# Side-chain swaps in a nanobody against a Cryobacterium DNA-binding protein

The target, a DNA-binding protein from an unclassified Cryobacterium (possibly one domain of it): MRTYNGPRALTPAEVAEKTGFAAQTLANWRGLGKGPAFYKVGRLVRYDEVILDAWIAELRGGPTPKPHKNPTTPHN

The starting nanobody, numbered sequentially along its chain: DVQLVESGGGLVQPGGSLRLSCAYSGSIYGKPIVDWYRQAPGKERELVAGIQPRIGSDADSTNYADSVKGRFTISRDSAKNTVYLQMNSLKPEDTAVYYCNAMFWSSGRFRSYWGQGTQVTVSS

All structures and binding outcomes here were computed, not measured.

## Phenylalanine 110 to isoleucine

Swapping phenylalanine 110 to isoleucine in CDR3 pushed predicted binding essentially nowhere. Neither nanobody could be placed reliably on the target, so there were no contacts to compare. The starting design remained the parent.

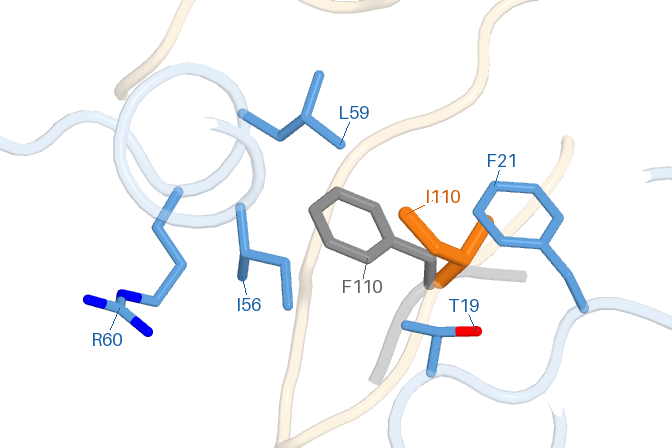
Phenylalanine 110 to isoleucine near target Phe21, Ile56 and Leu59, with the old side chain gray, the new one orange and target residues blue. Dashes in these pictures mark polar contacts in a single prediction; the text follows the consensus of the predictions, so the two can differ.

## Isoleucine 51 to tyrosine

Once isoleucine 51 was changed to tyrosine in CDR2, the nanobody was predicted to grip far more tightly. A credible pose emerged, with the backbone of Tyr51 hydrogen-bonded to target Lys34. Since isoleucine has the same backbone groups, the ring may have helped indirectly, by shaping the loop. This variant became the parent.

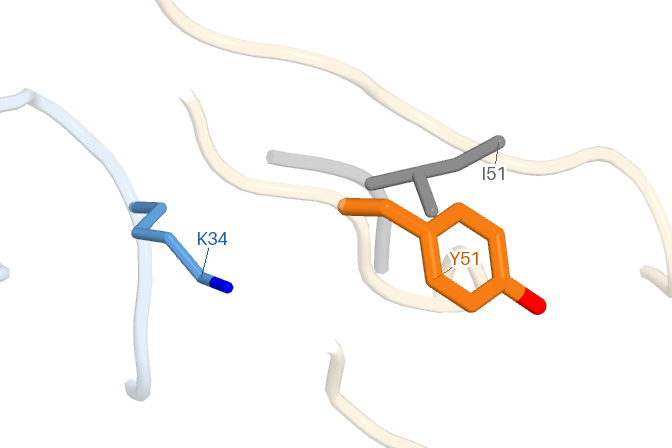
Isoleucine 51 to tyrosine, with target Lys34.

## Lysine 31 to glycine and isoleucine 55 to glycine

Lysine 31 to glycine in CDR1 and isoleucine 55 to glycine in CDR2, applied together, yielded a tighter predicted binder. Lys31 had grazed target Leu59, and Ile55 had rested against target Trp55 and Glu58. Neither glycine kept a steady contact, but the backbone of binder Val34 gained a hydrogen bond to target Lys34. Smaller residues may have let the loops settle, though neither swap was tested alone. Both were carried into the new parent.

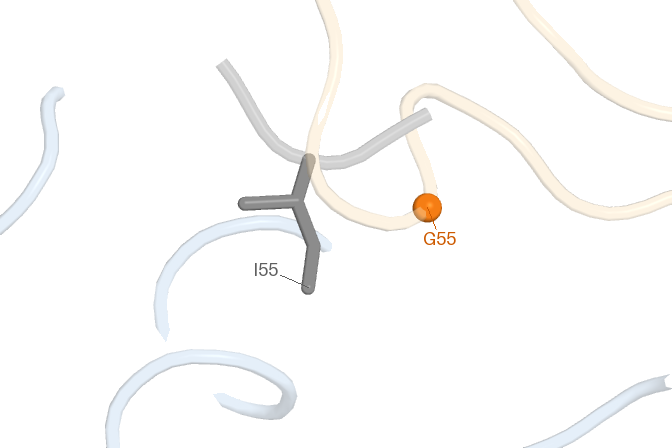
Isoleucine 55 to glycine, with the old binder overlaid on the new pose and no target residue close enough to draw.

## Glutamine 52 to tyrosine and methionine 103 to phenylalanine

What glutamine 52 to tyrosine and methionine 103 to phenylalanine did was reduce predicted binding. In CDR2, Gln52 had lain against target Trp55 and Leu59; tyrosine kept Leu59 but traded Trp55 for Lys34. In CDR3, Phe103 retained methionine's contacts with target Phe21 and Trp29 and added Thr25. Rigid rings may have fitted less well than flexible chains, but either swap could have been responsible. The parent stayed.

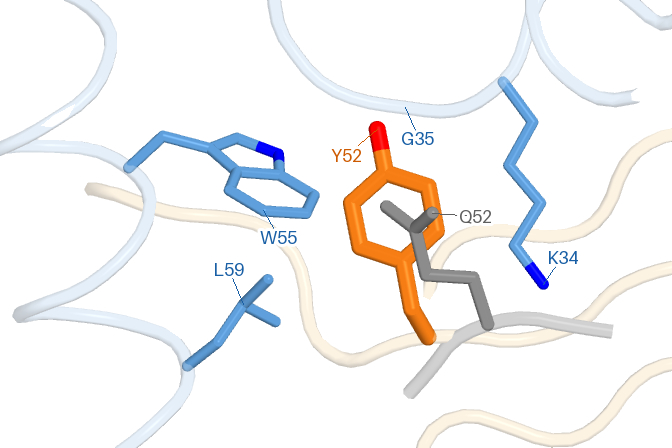
Glutamine 52 to tyrosine, with target Lys34, Trp55 and Leu59.

## Glycine 50 to asparagine and arginine 54 to lysine

Glycine 50 to asparagine with arginine 54 to lysine was worth a look, because the pair severely impaired predicted binding. In the parent's CDR2, Gly50 had brushed target Leu32 and Lys34, and Arg54 had brushed target Glu58. The variant had no dependable pose and was dropped. Lysine preserved the charge, so crowding at position 50 was a plausible but untested cause.

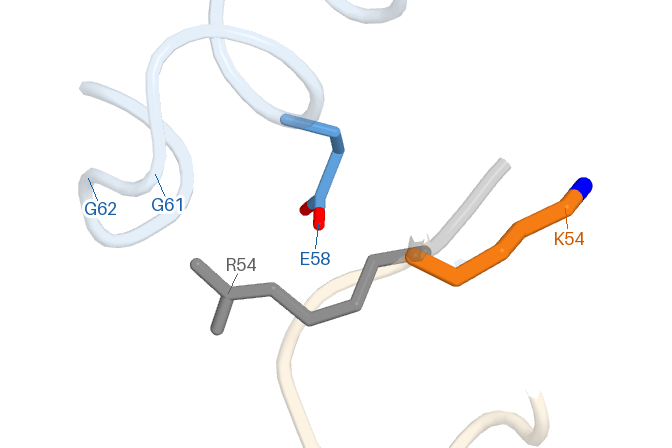
Arginine 54 to lysine, overlaid on the parent's pose near target Glu58.

## Aspartate 35 to methionine and serine 57 to arginine

Aspartate 35 to methionine with serine 57 to arginine pushed predicted binding sharply downward. Asp35 in CDR1 had formed a salt bridge with target Lys34 and both touched and hydrogen-bonded to target Trp29, while Ser57 in CDR2 had no steady partner. Methionine lacks the carboxylate, which may explain why no reliable pose remained, though arginine could have contributed. Neither swap was kept.

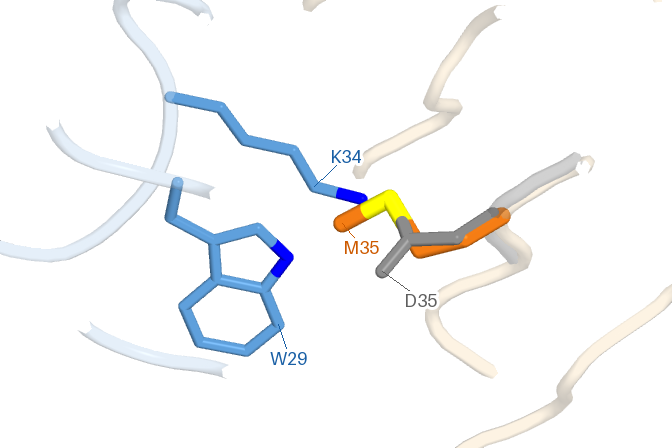
Aspartate 35 to methionine, overlaid on the parent's pose beside target Trp29 and Lys34.

## Proline 53 to glycine and tryptophan 105 to arginine

With proline 53 changed to glycine and tryptophan 105 to arginine, the modelled grip was far looser. Pro53 in CDR2 had leaned on target Leu59, and Trp105 in CDR3 on target Ile56 and Arg60. In a shifted pose, Gly53 made a backbone hydrogen bond with the backbone of target Arg60, while Arg105 only skimmed target Ile56. Binder Val34 lost its hydrogen bond, and binder Phe110 left target Ile56. Lost nonpolar packing probably outweighed the new bond, and the parent stood.

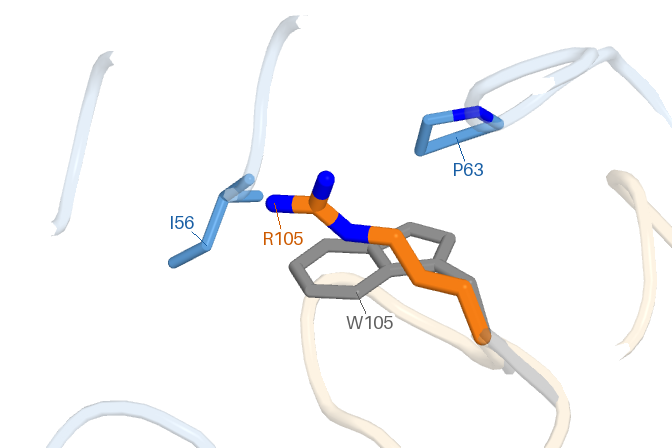
Tryptophan 105 to arginine near target Ile56 and Pro63, with the old binder overlaid on the new pose.

## Isoleucine 33 to leucine and serine 57 to threonine

Isoleucine 33 to leucine and serine 57 to threonine yielded a predicted binder about equal to the parent, which was retained. Ile33 in CDR1 had nestled against target Phe21, Trp29 and Leu59. Leucine gave up Phe21 but reached target Lys34 and Trp55, apparently an even trade between similar hydrophobic side chains. Thr57, like serine, made no lasting contact.

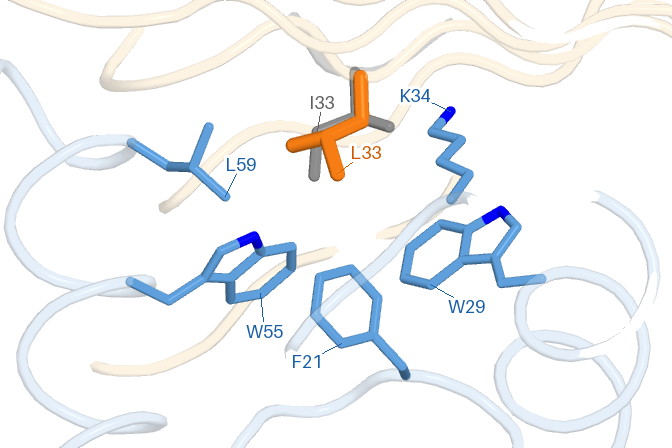
Isoleucine 33 to leucine, among target Phe21, Trp29, Lys34, Trp55 and Leu59.

## Glycine 56 to asparagine and arginine 109 to asparagine

What glycine 56 to asparagine and arginine 109 to asparagine did was greatly reduce predicted binding. Gly56 in CDR2 had no steady partner, but Arg109 in CDR3 had hydrogen-bonded to the backbone of target Glu17 and lain against target Gly20. Asparagine may have been too short for that role, although the swaps were not separated. The variant lacked a trustworthy pose and was discarded.

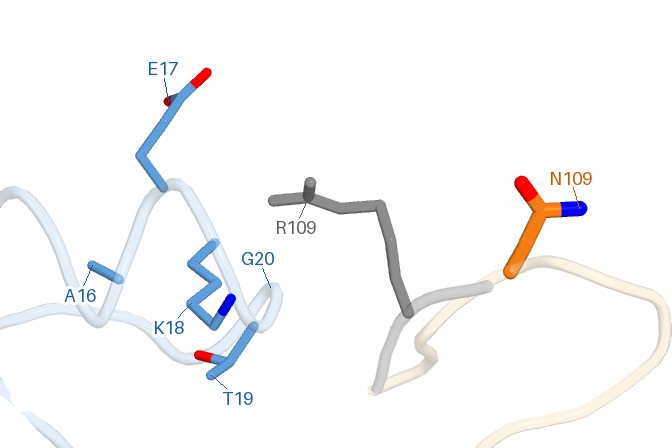
Arginine 109 to asparagine, overlaid on the parent's pose near target Glu17 and Gly20.

## Arginine 54 to glutamate

Arginine 54 to glutamate was instructive, because it badly impaired predicted binding. The swap put a negative charge close to target Glu58, where a positive one had been. Glu54 touched target Lys66, but binder Val34 lost its hydrogen bond. Repulsion was the likely cause, suggesting that charge can matter even at a glancing contact. Arginine was kept.

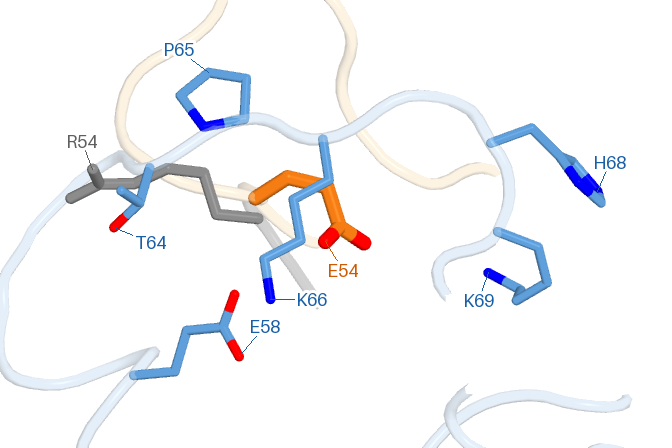
Arginine 54 to glutamate near target Glu58 and Lys66, with the old binder overlaid on the new pose.

## Arginine 109 to glutamine

Arginine 109 to glutamine pushed predicted binding downward. Glutamine preserved the hydrogen bond to the target's Glu17 backbone and the contact with Gly20, and added Thr19. However, the bond from binder Val34 to target Lys34 disappeared. The local contacts did not explain the decline, though arginine's reach or charge may have mattered. The parent was unchanged.

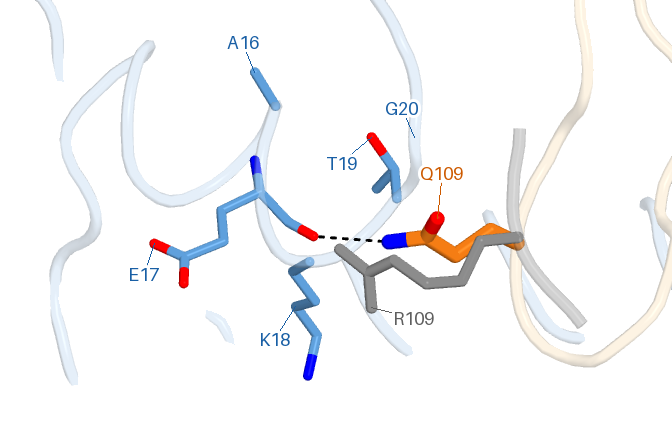
Arginine 109 to glutamine, with target Glu17, Thr19 and Gly20.

## Aspartate 35 to isoleucine

Once aspartate 35 became isoleucine, the predicted grip was far looser, and no convincing pose survived. A hydrocarbon side chain can neither pair with the charge of target Lys34 nor accept a hydrogen bond from target Trp29. As a lone swap, this pointed to Asp35 as an anchor, and the aspartate stayed.

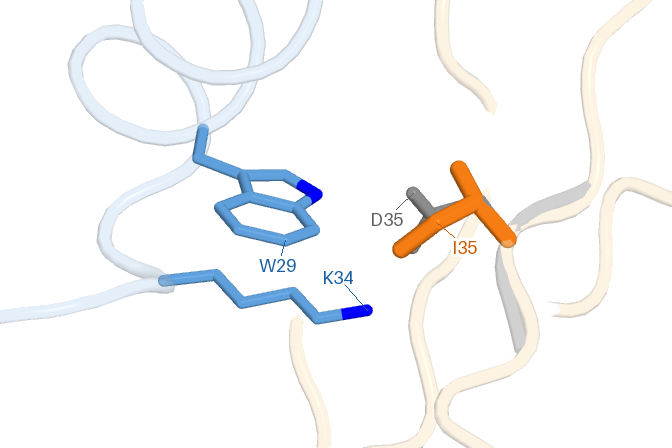
Aspartate 35 to isoleucine, overlaid on the parent's pose beside target Trp29 and Lys34.

## Aspartate 35 to tryptophan and phenylalanine 110 to isoleucine

Aspartate 35 to tryptophan and phenylalanine 110 to isoleucine yielded a much looser predicted binder, with no reliable placement. In this parent, Phe110 had pressed against target Phe21, Ile56 and Leu59, its backbone hydrogen-bonded to that of target Thr19. Removing the Asp35 carboxylate could have accounted for the result alone, so the effect of Ile110 remained unknown. Both swaps were dropped.

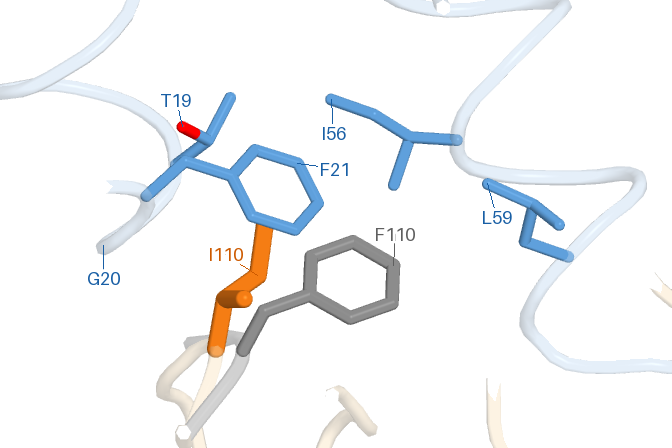
Phenylalanine 110 to isoleucine, overlaid on the parent's pose near target Thr19, Phe21, Ile56 and Leu59.

## Isoleucine 33 to phenylalanine and proline 53 to serine

What isoleucine 33 to phenylalanine and proline 53 to serine did was cut predicted binding steeply. Phe33 kept isoleucine's partners and added target Lys34 and Trp55, but Ser53 hardly reached target Leu59. Binder Gln52 lost target Trp55, and binder Val34 lost its hydrogen bond. The larger ring may have crowded its neighbours, or CDR2 may have needed proline's rigidity. The parent was retained.

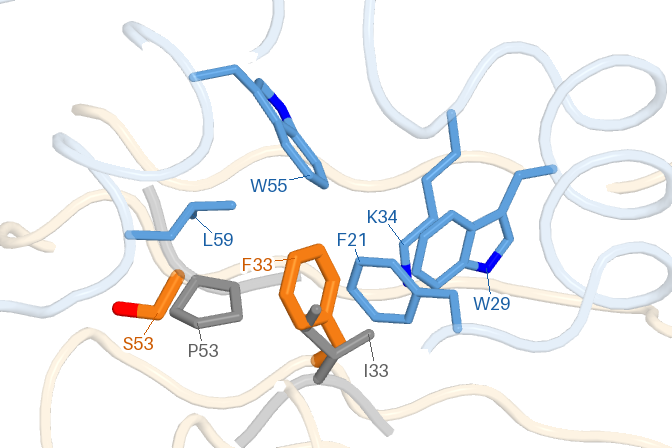
Isoleucine 33 to phenylalanine and proline 53 to serine, with target Phe21, Trp29, Lys34, Trp55 and Leu59.

## Glycine 56 to arginine

Glycine 56 to arginine merited a look, because it left predicted binding about where it was. The pose shifted, and arginine lightly touched target Glu58 and Gly62, where glycine had made no steady contact. This position seemed to have room for a large side chain without rewarding it. The swap was not adopted.

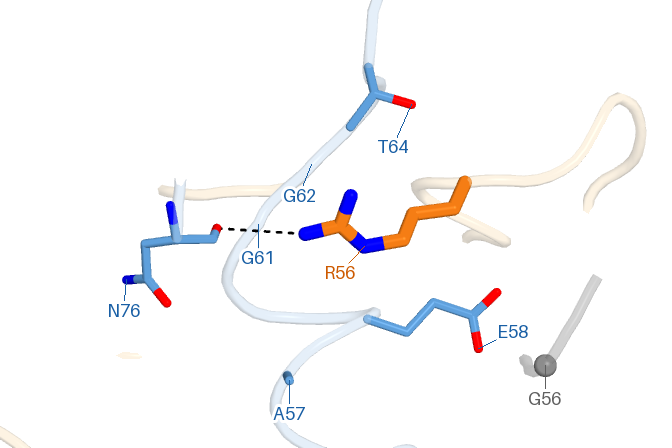
Glycine 56 to arginine near target Glu58 and Gly62, with the old binder overlaid on the new pose.

## Phenylalanine 110 to tyrosine

Phenylalanine 110 to tyrosine pushed predicted binding downward. Tyrosine kept the backbone bond to target Thr19 and the contact with Phe21, but lost target Ile56 and Leu59. The hydrogen bond from binder Val34 also went. The added hydroxyl probably suited this nonpolar patch poorly, and phenylalanine stayed.

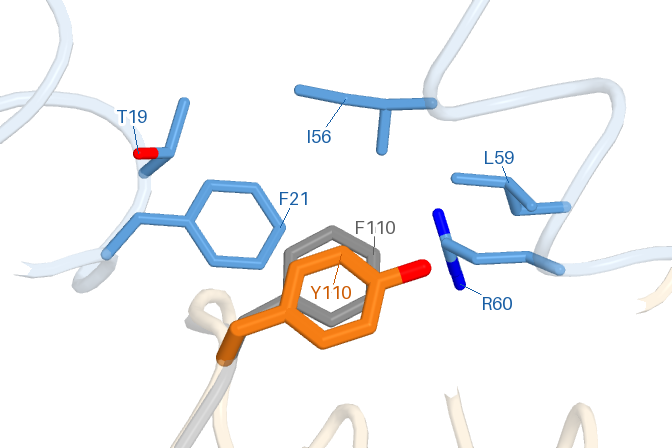
Phenylalanine 110 to tyrosine near target Thr19, Phe21, Ile56 and Leu59, with the old binder overlaid on the new pose.

## Glutamine 52 to glycine

Once glutamine 52 was trimmed to glycine, the nanobody was predicted to grip more loosely. Contacts with target Trp55 and Leu59 gave way to a faint touch on Lys34, the pose moved, and binder Val34 lost its hydrogen bond. Like the variant containing Tyr52, this one lost target Trp55, suggesting that glutamine's fit there helped seat CDR2. The parent stayed.

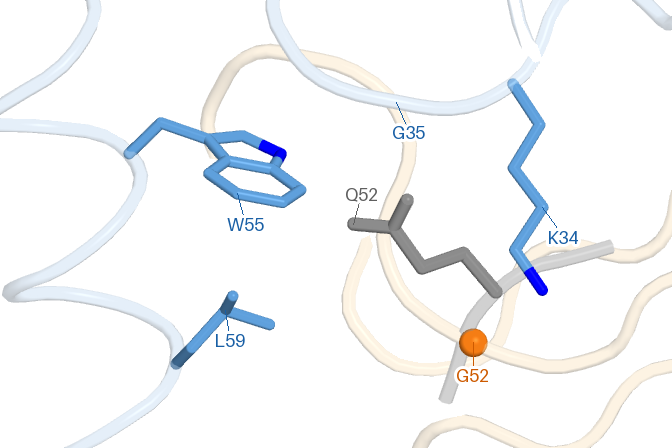
Glutamine 52 to glycine, with target Lys34, Trp55 and Leu59.

## What the predictions favored

The best design carried isoleucine 51 to tyrosine, lysine 31 to glycine and isoleucine 55 to glycine. Its predicted binding was far better than the start's, with moderate confidence in the modelled interface.

Its sequence: DVQLVESGGGLVQPGGSLRLSCAYSGSIYGGPIVDWYRQAPGKERELVAGYQPRGGSDADSTNYADSVKGRFTISRDSAKNTVYLQMNSLKPEDTAVYYCNAMFWSSGRFRSYWGQGTQVTVSS

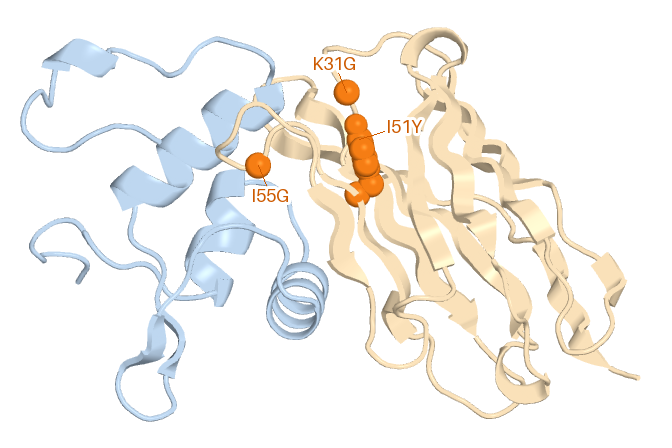
The whole final complex, with the target pale blue, the binder pale orange and side chains that differ from the start as orange spheres.

Around target Trp29 and Lys34, the predictions favored polar partners: a carboxylate at binder position 35 and backbone hydrogen bonds from Val34 and Tyr51. The Val34 bond vanished in every weaker variant that kept a pose. Nearby, framework Tyr37, Leu47 and Asn63 met the target stretch from Asn28 to Lys34, but were never varied.

Across target Phe21, Trp29, Trp55, Ile56 and Leu59, the models favored closely fitted, mostly nonpolar side chains: binder Ile33 (or leucine), Gln52, Pro53, Met103, Trp105 and Phe110. Several of these were tested only in pairs. They also preferred arginine at 109, reaching the target's Glu17 backbone, and tyrosine at 51 with glycines at 31 and 55.

The predictions argued against removing the carboxylate at 35, placing a negative charge at 54, adding a hydroxyl at 110, or shortening the side chains at 52 and 109. Extra bulk was no dependable gain, as variants that touched more target residues locally were often predicted to bind less well.